Mutating a nanobody against a B3 domain-containing protein

The surface this nanobody covers is a patch of beta strands flanked by loops and a helical stretch, on a B3 domain-containing protein from Ericales. A valine and an isoleucine give the patch some hydrophobic character, while serines and charged side chains offer polar partners.

The target sequence, which may be a single domain of the protein: MDDLNYAPQEPEMWPVSKVLTSSDTSISNAKLHFPKHPFQDRVVEQMGADQKRTLNTDSFRLVVQVVDNDTNEHREMILTNVGCGYNLSSMWGEVIRKKNLKAKQVIRVRWADDCLHFTVPPQSD

The starting nanobody (VHH): QVQLQESGGGLVQAGGSLRLSCAASGNVSAILGTGWYRQAPGKEREFVAAILRSGEIEYADSVKGRFTISRDNAKNTVYLQMNSLKPEDTAVYYCASLNLGYWGQGTQVTVSS

Predicted structure:
Amino acid sequence: MDDLNYAPQEPEMWPVSKVLTSSDTSISNAKLHFPKHPFQDRVVEQMGADQKRTLNTDSFRLVVQVVDNDTNEHREMILTNVGCGYNLSSMWGEVIRKKNLKAKQVIRVRWADDCLHFTVPPQSD
Amino acid sequence: QVQLQESGGGLVQAGGSLRLSCAASGNVSAILGTGWYRQAPGKEREFVAAILRSGEIEYADSVKGRFTISRDNAKNTVYLQMNSLKPEDTAVYYCASLNLGYWGQGTQVTVSS
């Protein structure tokens, strides 16, 4: 349980949180968008030099290993620098479908062990 | 270390087709994904299509339905089948590794009206 009764202690464990939008959970769109801040500062800047160059200078698209911390499933996805932020795509549609993701749920992410980790904590019924 | 070599470019009339190839050599097992990009004169390089080692595929909206990306693992080659070509598809096409920062030299595609 990462709710140590210190707001904002969640940033130490999960430095980026986002409330999912309708666009983020659209099967037809199949992309998760992170605004540039804080994602760039707290996730991208922790990547290796080659990964940062690829994402920010060279091709602006980086294949990343994505780990669902709720299920331990690993997927390869594409992280794209779109200028105003970053899009996570490719197998994101499968995540929406499998986890039945809906708008207003909260996703939390961190960079660790050369992977993008995420969790979507359960909400009350 | 990885080397990428494009081929298959050329001159074609609008409505025609071309198939580009991106052959990879060297430490090819380190490639997690391959992308096609293009650059027209006076424009920035833009994304066209990508295929990941997992088999997942993405296309730019401007080419979806007309272009098909595929891979032959035995030949370490990624293909871009381009159908219904338009003059605005004229560009130098590059393949690139999506995790290693290596690029091919580019192949010219010219679509005449």
């Amino acid at each position: 349980m990462d709710d140590l009764n210190y707001a904002p202690q969640e940033p130490e464990m999960w430095p980026v949180s986002k409330v999912l939008t309708s666009s983020d959970t659209s099967i037809s769109n199949a992309k998760l968008h992170f605004p540039k801040h804080p994602f760039q500062d707290r996730v991208v800047e922790q990547m290796g030099a080659d990964q940062k160059r690829t994402l920010n200078t060279d091709s602006f698209r980086l294949v990343v290993q994505v780990v669902d911390n709720d299920t331990n499933e690993h997927r390869e996805m594409i992280l794209t620098n779109v200028g105003c932020g970053y899009n996570l795509s490719s197998m994101w549609g499968e995540v929406i479908r499998k986890k039945n993701l809906k708008a207003k749920q909260v996703i939390r992410v961190r960079w660790a062990d050369d992977c993008l980790h995420f969790t979507v904590p359960p909400q009350s019924d | 270390q990885v080397q990428l070599q494009e081929s298959g470019g050329g001159l074609v009339q609008a409505g025609g087709s071309l198939r580009l190839s991106c052959a990879a050599s060297g430490n090819v097992s380190a490639i997690l994904g391959t992308g096609w990009y293009r650059q027209a004169p006076g424009k920035e390089r833009e994304f066209v299509a990508a295929i990941l080692r997992s088999g997942e595929i993405e296309y730019a909206d401007s080419v979806k339905g007309r272009f098909t990306i595929s891979r032959d693992n035995a030949k370490n080659t990624v293909y871009l089948q381009m159908n219904s070509l338009k003059p605005e598809d004229t560009a130098v096409y590059y393949c690139a590794s999506l995790n290693l920062g290596y690029w091919g030299q580019g192949t010219q595609v010219t679509v005449s009206s």

Numbering runs sequentially along each chain and follows no antibody scheme. All structures and binding effects here come from a computer model, not from measurement.

At the start, the nanobody's CDR1 residue L32 and CDR3 residue L98 both rest on target V63, and L98 also forms a backbone-to-backbone hydrogen bond with it. In CDR2, L52 lies against target E76 and I78, and E56 against target M91. Nearby E58 touches target I78, hydrogen bonds to S89 and the S90 backbone, and forms a salt bridge with R61. The framework takes part too, with Y37 on target S59, F47 on target R61, and W103 on target D58 and S59.

Each design below mutates the incumbent, meaning the best nanobody so far.

1. L52I/E56S, both in CDR2, is expected to enhance affinity and becomes the incumbent. I52 keeps the leucine's contacts with target E76 and I78 and also reaches V63. S56 gives up the glutamate's packing against target M91 for a hydrogen bond to S90. A beta-branched side chain may fit the hydrophobic patch better, and a short hydroxyl may suit the loop, but the two effects cannot be separated here.

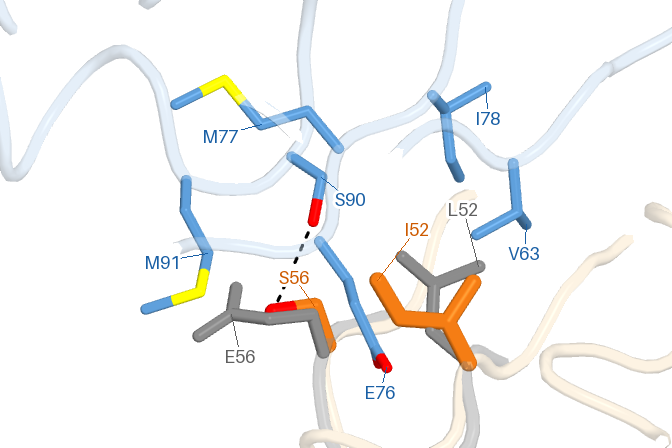
L52I/E56S near target V63, E76, I78, S90 and M91, with old side chains in gray, new ones in orange and target residues in blue. Each close-up shows one of several predicted models, with close polar atoms joined by dashes; the text goes by what most predictions agree on, which may be fewer bonds.

2. With A50G/L98I, in CDR2 and CDR3, predicted affinity falls, so design 1 stays. Glycine loses the alanine's faint contact with target I78. I98 still touches target V63 and adds R61, but its backbone hydrogen bond moves from V63 to S59. Nanobody N99 and W103 gain hydrogen bonds, while nanobody E58 loses its salt bridge to target R61. CDR3 seems to settle differently, in a way that the new bonds may not pay for.

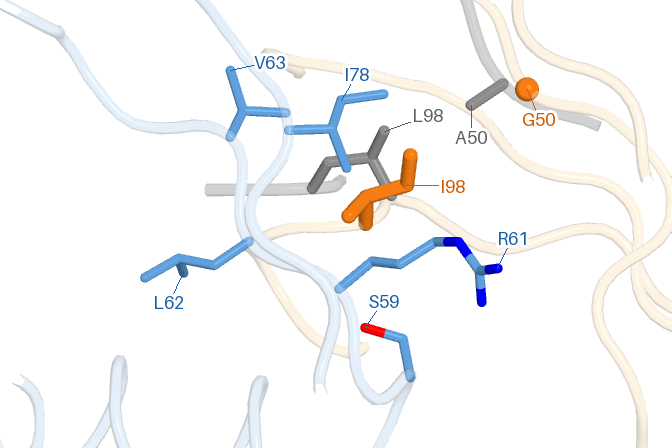
A50G/L98I with target S59, R61, L62, V63 and I78.

3. I52Y is expected to hurt and is not kept. Where isoleucine touches target V63, E76 and I78, tyrosine retains only I78. The disturbance spreads: nanobody E58 loses its contacts with target I78 and S89, and nanobody L98 loses its backbone bond to V63. The ring is probably too bulky to let these neighbors seat properly.

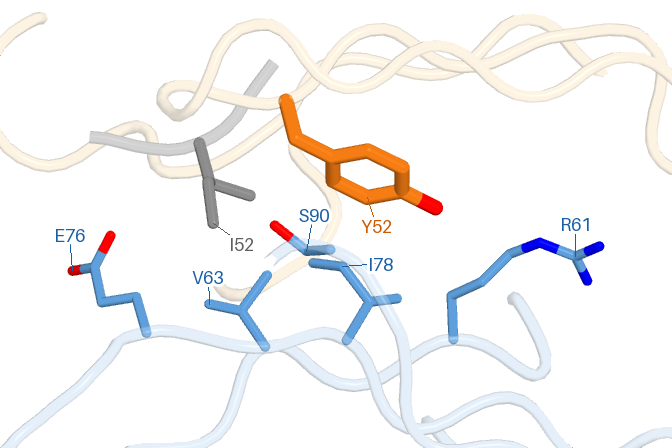
I52Y among target R61, V63, E76, I78 and S90.

4. T34W, in CDR1, is predicted to boost binding and is carried forward. Neither threonine nor tryptophan makes a lasting contact with the target, so the contacts do not explain the gain. An effect on the nanobody's own packing is possible, but that is conjecture.

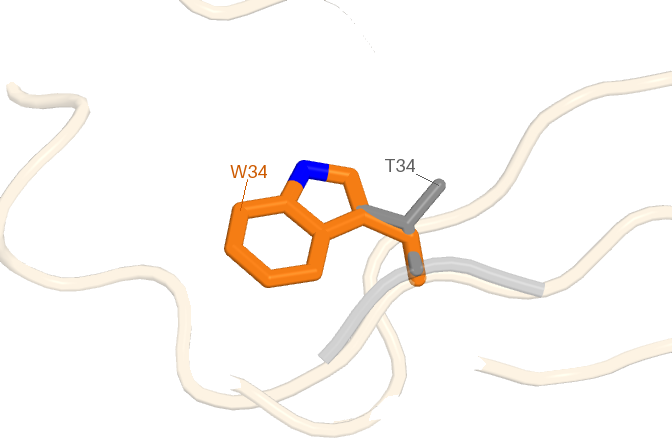
T34W, with no target residue close enough to draw.

5. Predicted affinity falls sharply with G33S/R53E, and design 4 remains the incumbent. Before the change, G33 in CDR1 grazes target V63, and R53 in CDR2 lies against target E76 in a salt bridge. Afterward, the model cannot place the nanobody reliably. Setting one carboxylate opposite another is a plausible cause, though serine could also crowd a spot that suits glycine.

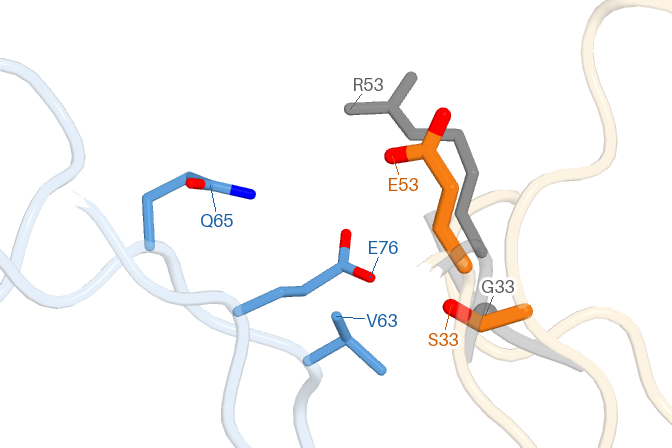
G33S/R53E beside target V63, Q65 and E76.

6. I52K is expected to reduce affinity greatly and is dropped. The isoleucine's packing against target V63, E76 and I78 gives way to a complex with no dependable geometry. Lysine might seem a natural partner for E76, but the cost of burying its charge beside two hydrophobic residues likely outweighs any attraction.

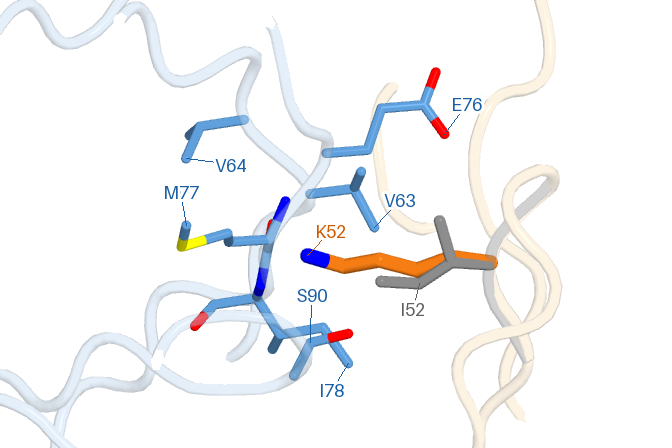
The I52K variant laid onto the earlier design's pose, near target V63, E76, I78 and S90.

7. Predicted affinity rises with S29R/I57T, which takes over as the incumbent. Neither position 29 in CDR1 nor position 57 in CDR2 holds a steady contact with the target, before or after. The one gain is elsewhere, as nanobody L32 now touches target E76. That could reflect a small loop adjustment, but it does not reveal which mutation matters.

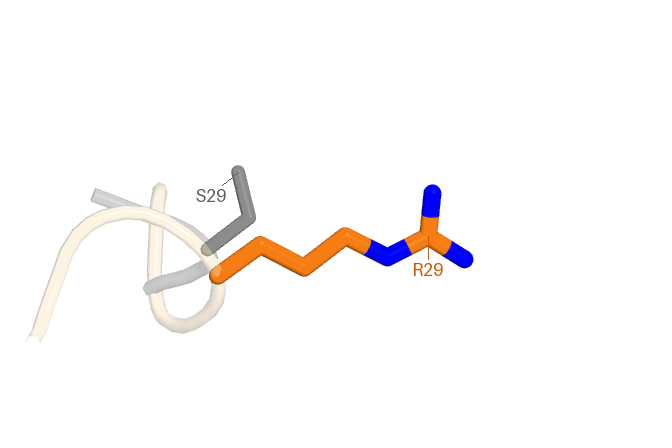
S29R, with no target residue near enough to be shown.

8. L32M/N99I is predicted to diminish binding substantially, leaving design 7 in place. In CDR1, methionine loses the leucine's hold on target V63 and E76. In CDR3, I99 rests against V63, where asparagine only brushes target L62 and V63. The flexible methionine may settle poorly, or the isoleucine may compete with CDR1 for room around the same valine.

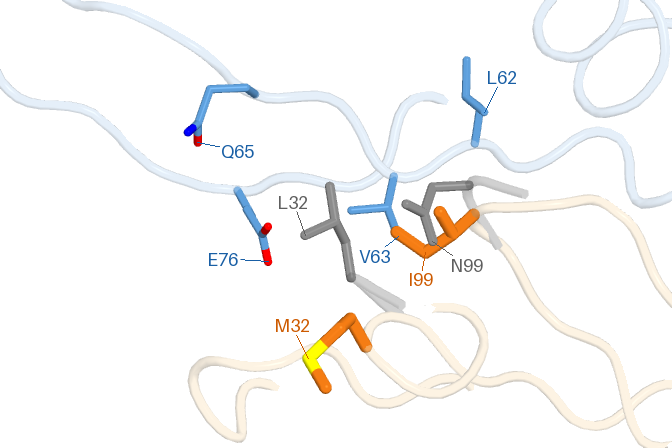
L32M/N99I with target L62, V63, Q65 and E76.

9. I52S is expected to hurt badly and is discarded. Isoleucine spans target V63, E76 and I78, whereas the serine variant has no reliable docked arrangement. Serine is presumably too small and polar to cover this patch. Together with the tyrosine and lysine results, this suggests that position 52 needs a medium-sized aliphatic side chain.

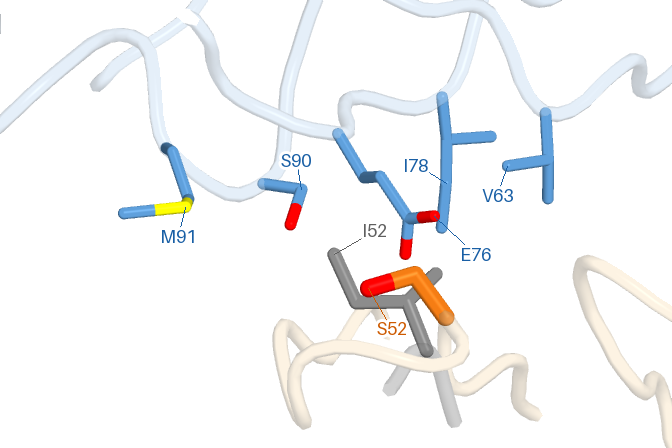
I52S near target V63, E76, I78, S90 and M91.

10. With L32Y/E58N, predicted affinity falls steeply, and neither mutation is kept. In the incumbent, L32 touches target V63 and E76, while E58 lies on target I78 and hydrogen bonds to S89 and S90, including the S90 backbone. The variant cannot be positioned with confidence. Asparagine is shorter than glutamate and neutral, so it may fail to sustain those bonds, and tyrosine may be too large for position 32. Either could be enough.

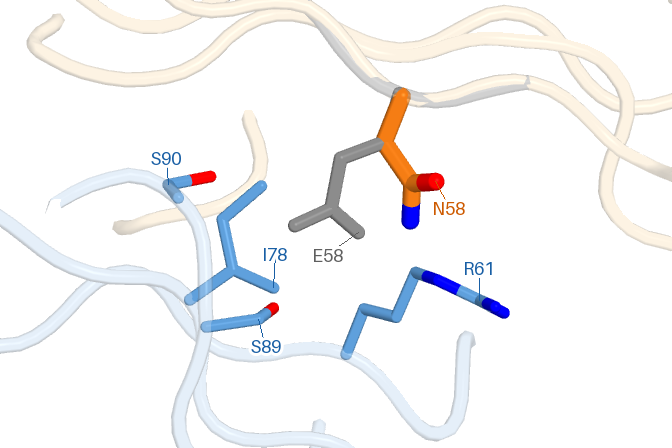
E58N, with the variant overlaid on the earlier design's pose, beside target R61, I78, S89 and S90.

11. R53E on its own is expected to reduce affinity severely, so the incumbent stands. E53 still touches target E76, but the salt bridge is replaced by a meeting of like charges. The framework contacts shift as well: nanobody Y37 moves from target S59 to F60 and the R61 backbone, and W103 comes off target D58. A salt bridge gained between nanobody E58 and target R61 does not compensate. Charge reversal is the likely cause, and it could account for design 5 without any contribution from G33S.

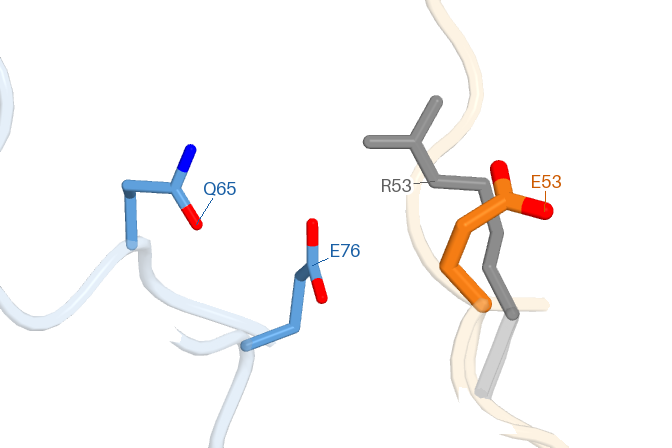
R53E next to target Q65 and E76.

12. L32A is expected to help, and this design becomes the incumbent. Alanine keeps the contact with target V63 and lets go of E76. In CDR2, S56 now nestles against target S90, while I52 withdraws from target V63 and E76 but stays on I78. The smaller side chain may let the nanobody lean toward the serine loop. It also suggests that the contact between L32 and target E76, gained in design 7, is dispensable.

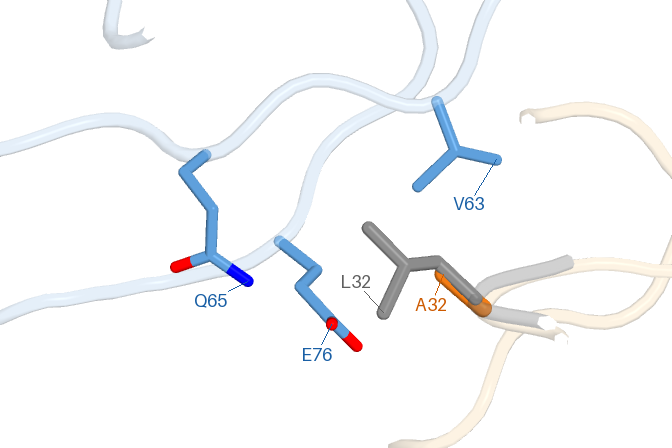
L32A with target V63, Q65 and E76.

13. A30I/I52L is predicted to diminish binding strongly and is set aside. Position 30 in CDR1 has no persistent target contact in either form. L52 adds target V63 to the existing I78 contact, but nanobody S56 loses its packing on target S90, and nanobody E58 loses a hydrogen bond to that serine. Leucine's different branching may draw CDR2 away from the loop, although an indirect effect of A30I cannot be excluded.

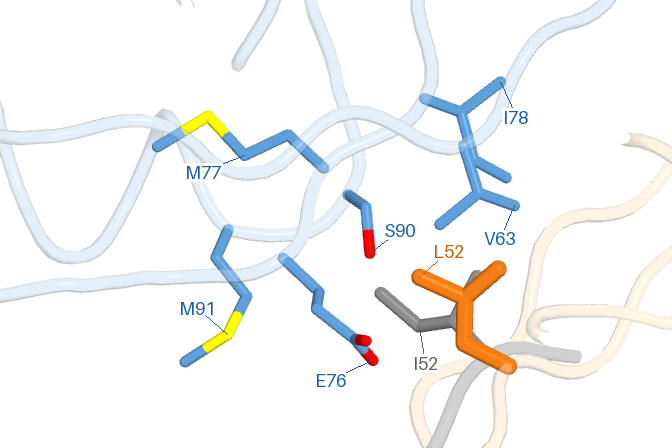
I52L among target V63, E76, I78, S90 and M91.

14. Predicted affinity falls a long way with E58A, so design 12 holds. Alanine has neither the glutamate's reach across target I78 nor the carboxylate that accepts hydrogen bonds from S89 and S90, and the model finds no convincing placement. As a single mutation, this is cleaner evidence than design 10 that nanobody E58 acts as an anchor.

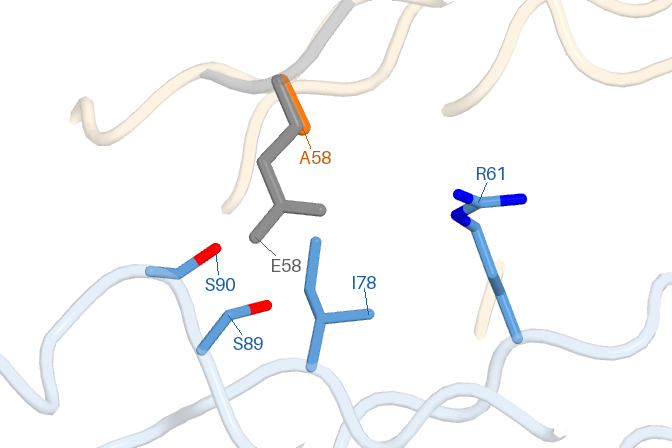
The E58A variant superimposed on the earlier design's pose, with target R61, I78, S89 and S90.

15. A32Y/G33V is expected to reduce affinity markedly and is not carried forward. In the incumbent, these two small CDR1 residues face target V63, with A32 resting on it and G33 just grazing it. With both enlarged, no trustworthy complex emerges. Crowding is a reasonable inference, as is the loss of glycine's backbone freedom, but the blame cannot be divided.

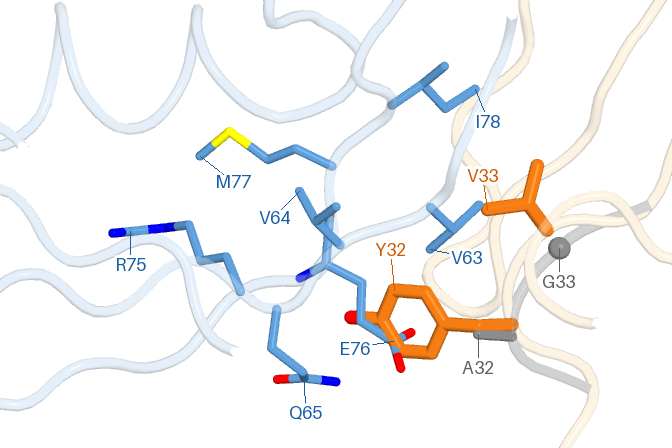
The A32Y/G33V variant laid onto the earlier design's pose, near target V63, Q65, R75, E76 and I78.

16. N99V, in CDR3, is expected to hurt, and the incumbent is unchanged. Like asparagine, valine only skims target L62 and V63, and it adds a marginal contact with T54. Meanwhile nanobody A32 loses its packing on target V63. Design 8 also pairs a beta-branched residue at 99 with lost contact at 32, so such side chains may unsettle CDR1.

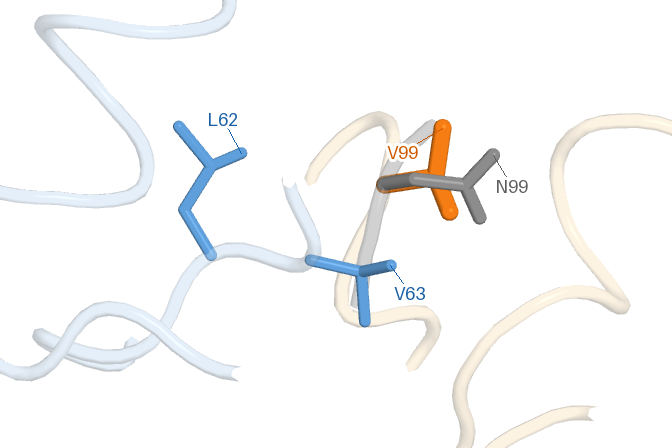
N99V beside target L62 and V63.

The best overall is design 12, which carries S29R/L32A/T34W/L52I/E56S/I57T. Its predicted affinity is far above that of the starting nanobody, and its interface is modelled with confidence.

Its sequence: QVQLQESGGGLVQAGGSLRLSCAASGNVRAIAGWGWYRQAPGKEREFVAAIIRSGSTEYADSVKGRFTISRDNAKNTVYLQMNSLKPEDTAVYYCASLNLGYWGQGTQVTVSS

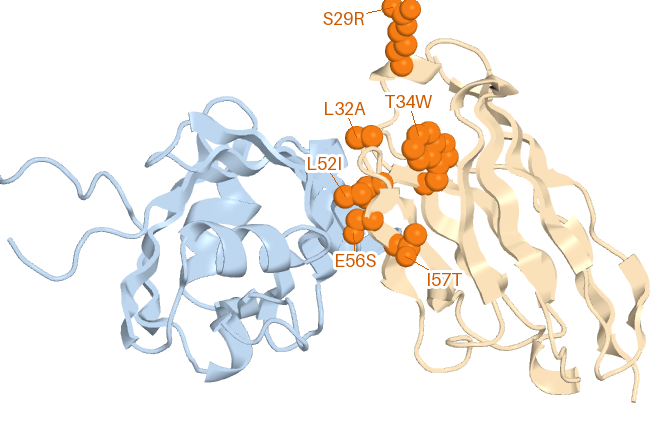
The whole final complex, with the target in pale blue, the nanobody in pale orange and the side chains that differ from the start as orange spheres.

What the predictions favor most clearly is a well-matched CDR2. That means isoleucine at 52 to cover target I78, a positive arginine at 53 to pair with target E76, and glutamate at 58 to hydrogen bond with target S89 and S90. A small serine at 56 also suits the S90 loop, though it is never tested alone.

Around target V63, they favor alanine over leucine at nanobody position 32, with G33, L98 and N99 left as they are. The framework completes the modelled interface, with Y37 on target S59, F47 on target R61, R45 in a salt bridge with target D58, and W103 on both D58 and S59. None of those four is mutated, so their importance is untested. T34W and the S29R/I57T pair are expected to help without direct contact.

The predictions argue against an aromatic, charged or small polar residue at 52, a negative charge at 53, and truncation at 58. More tentatively, they disfavor added bulk at 32 and 33 and beta-branched hydrophobic residues at 99.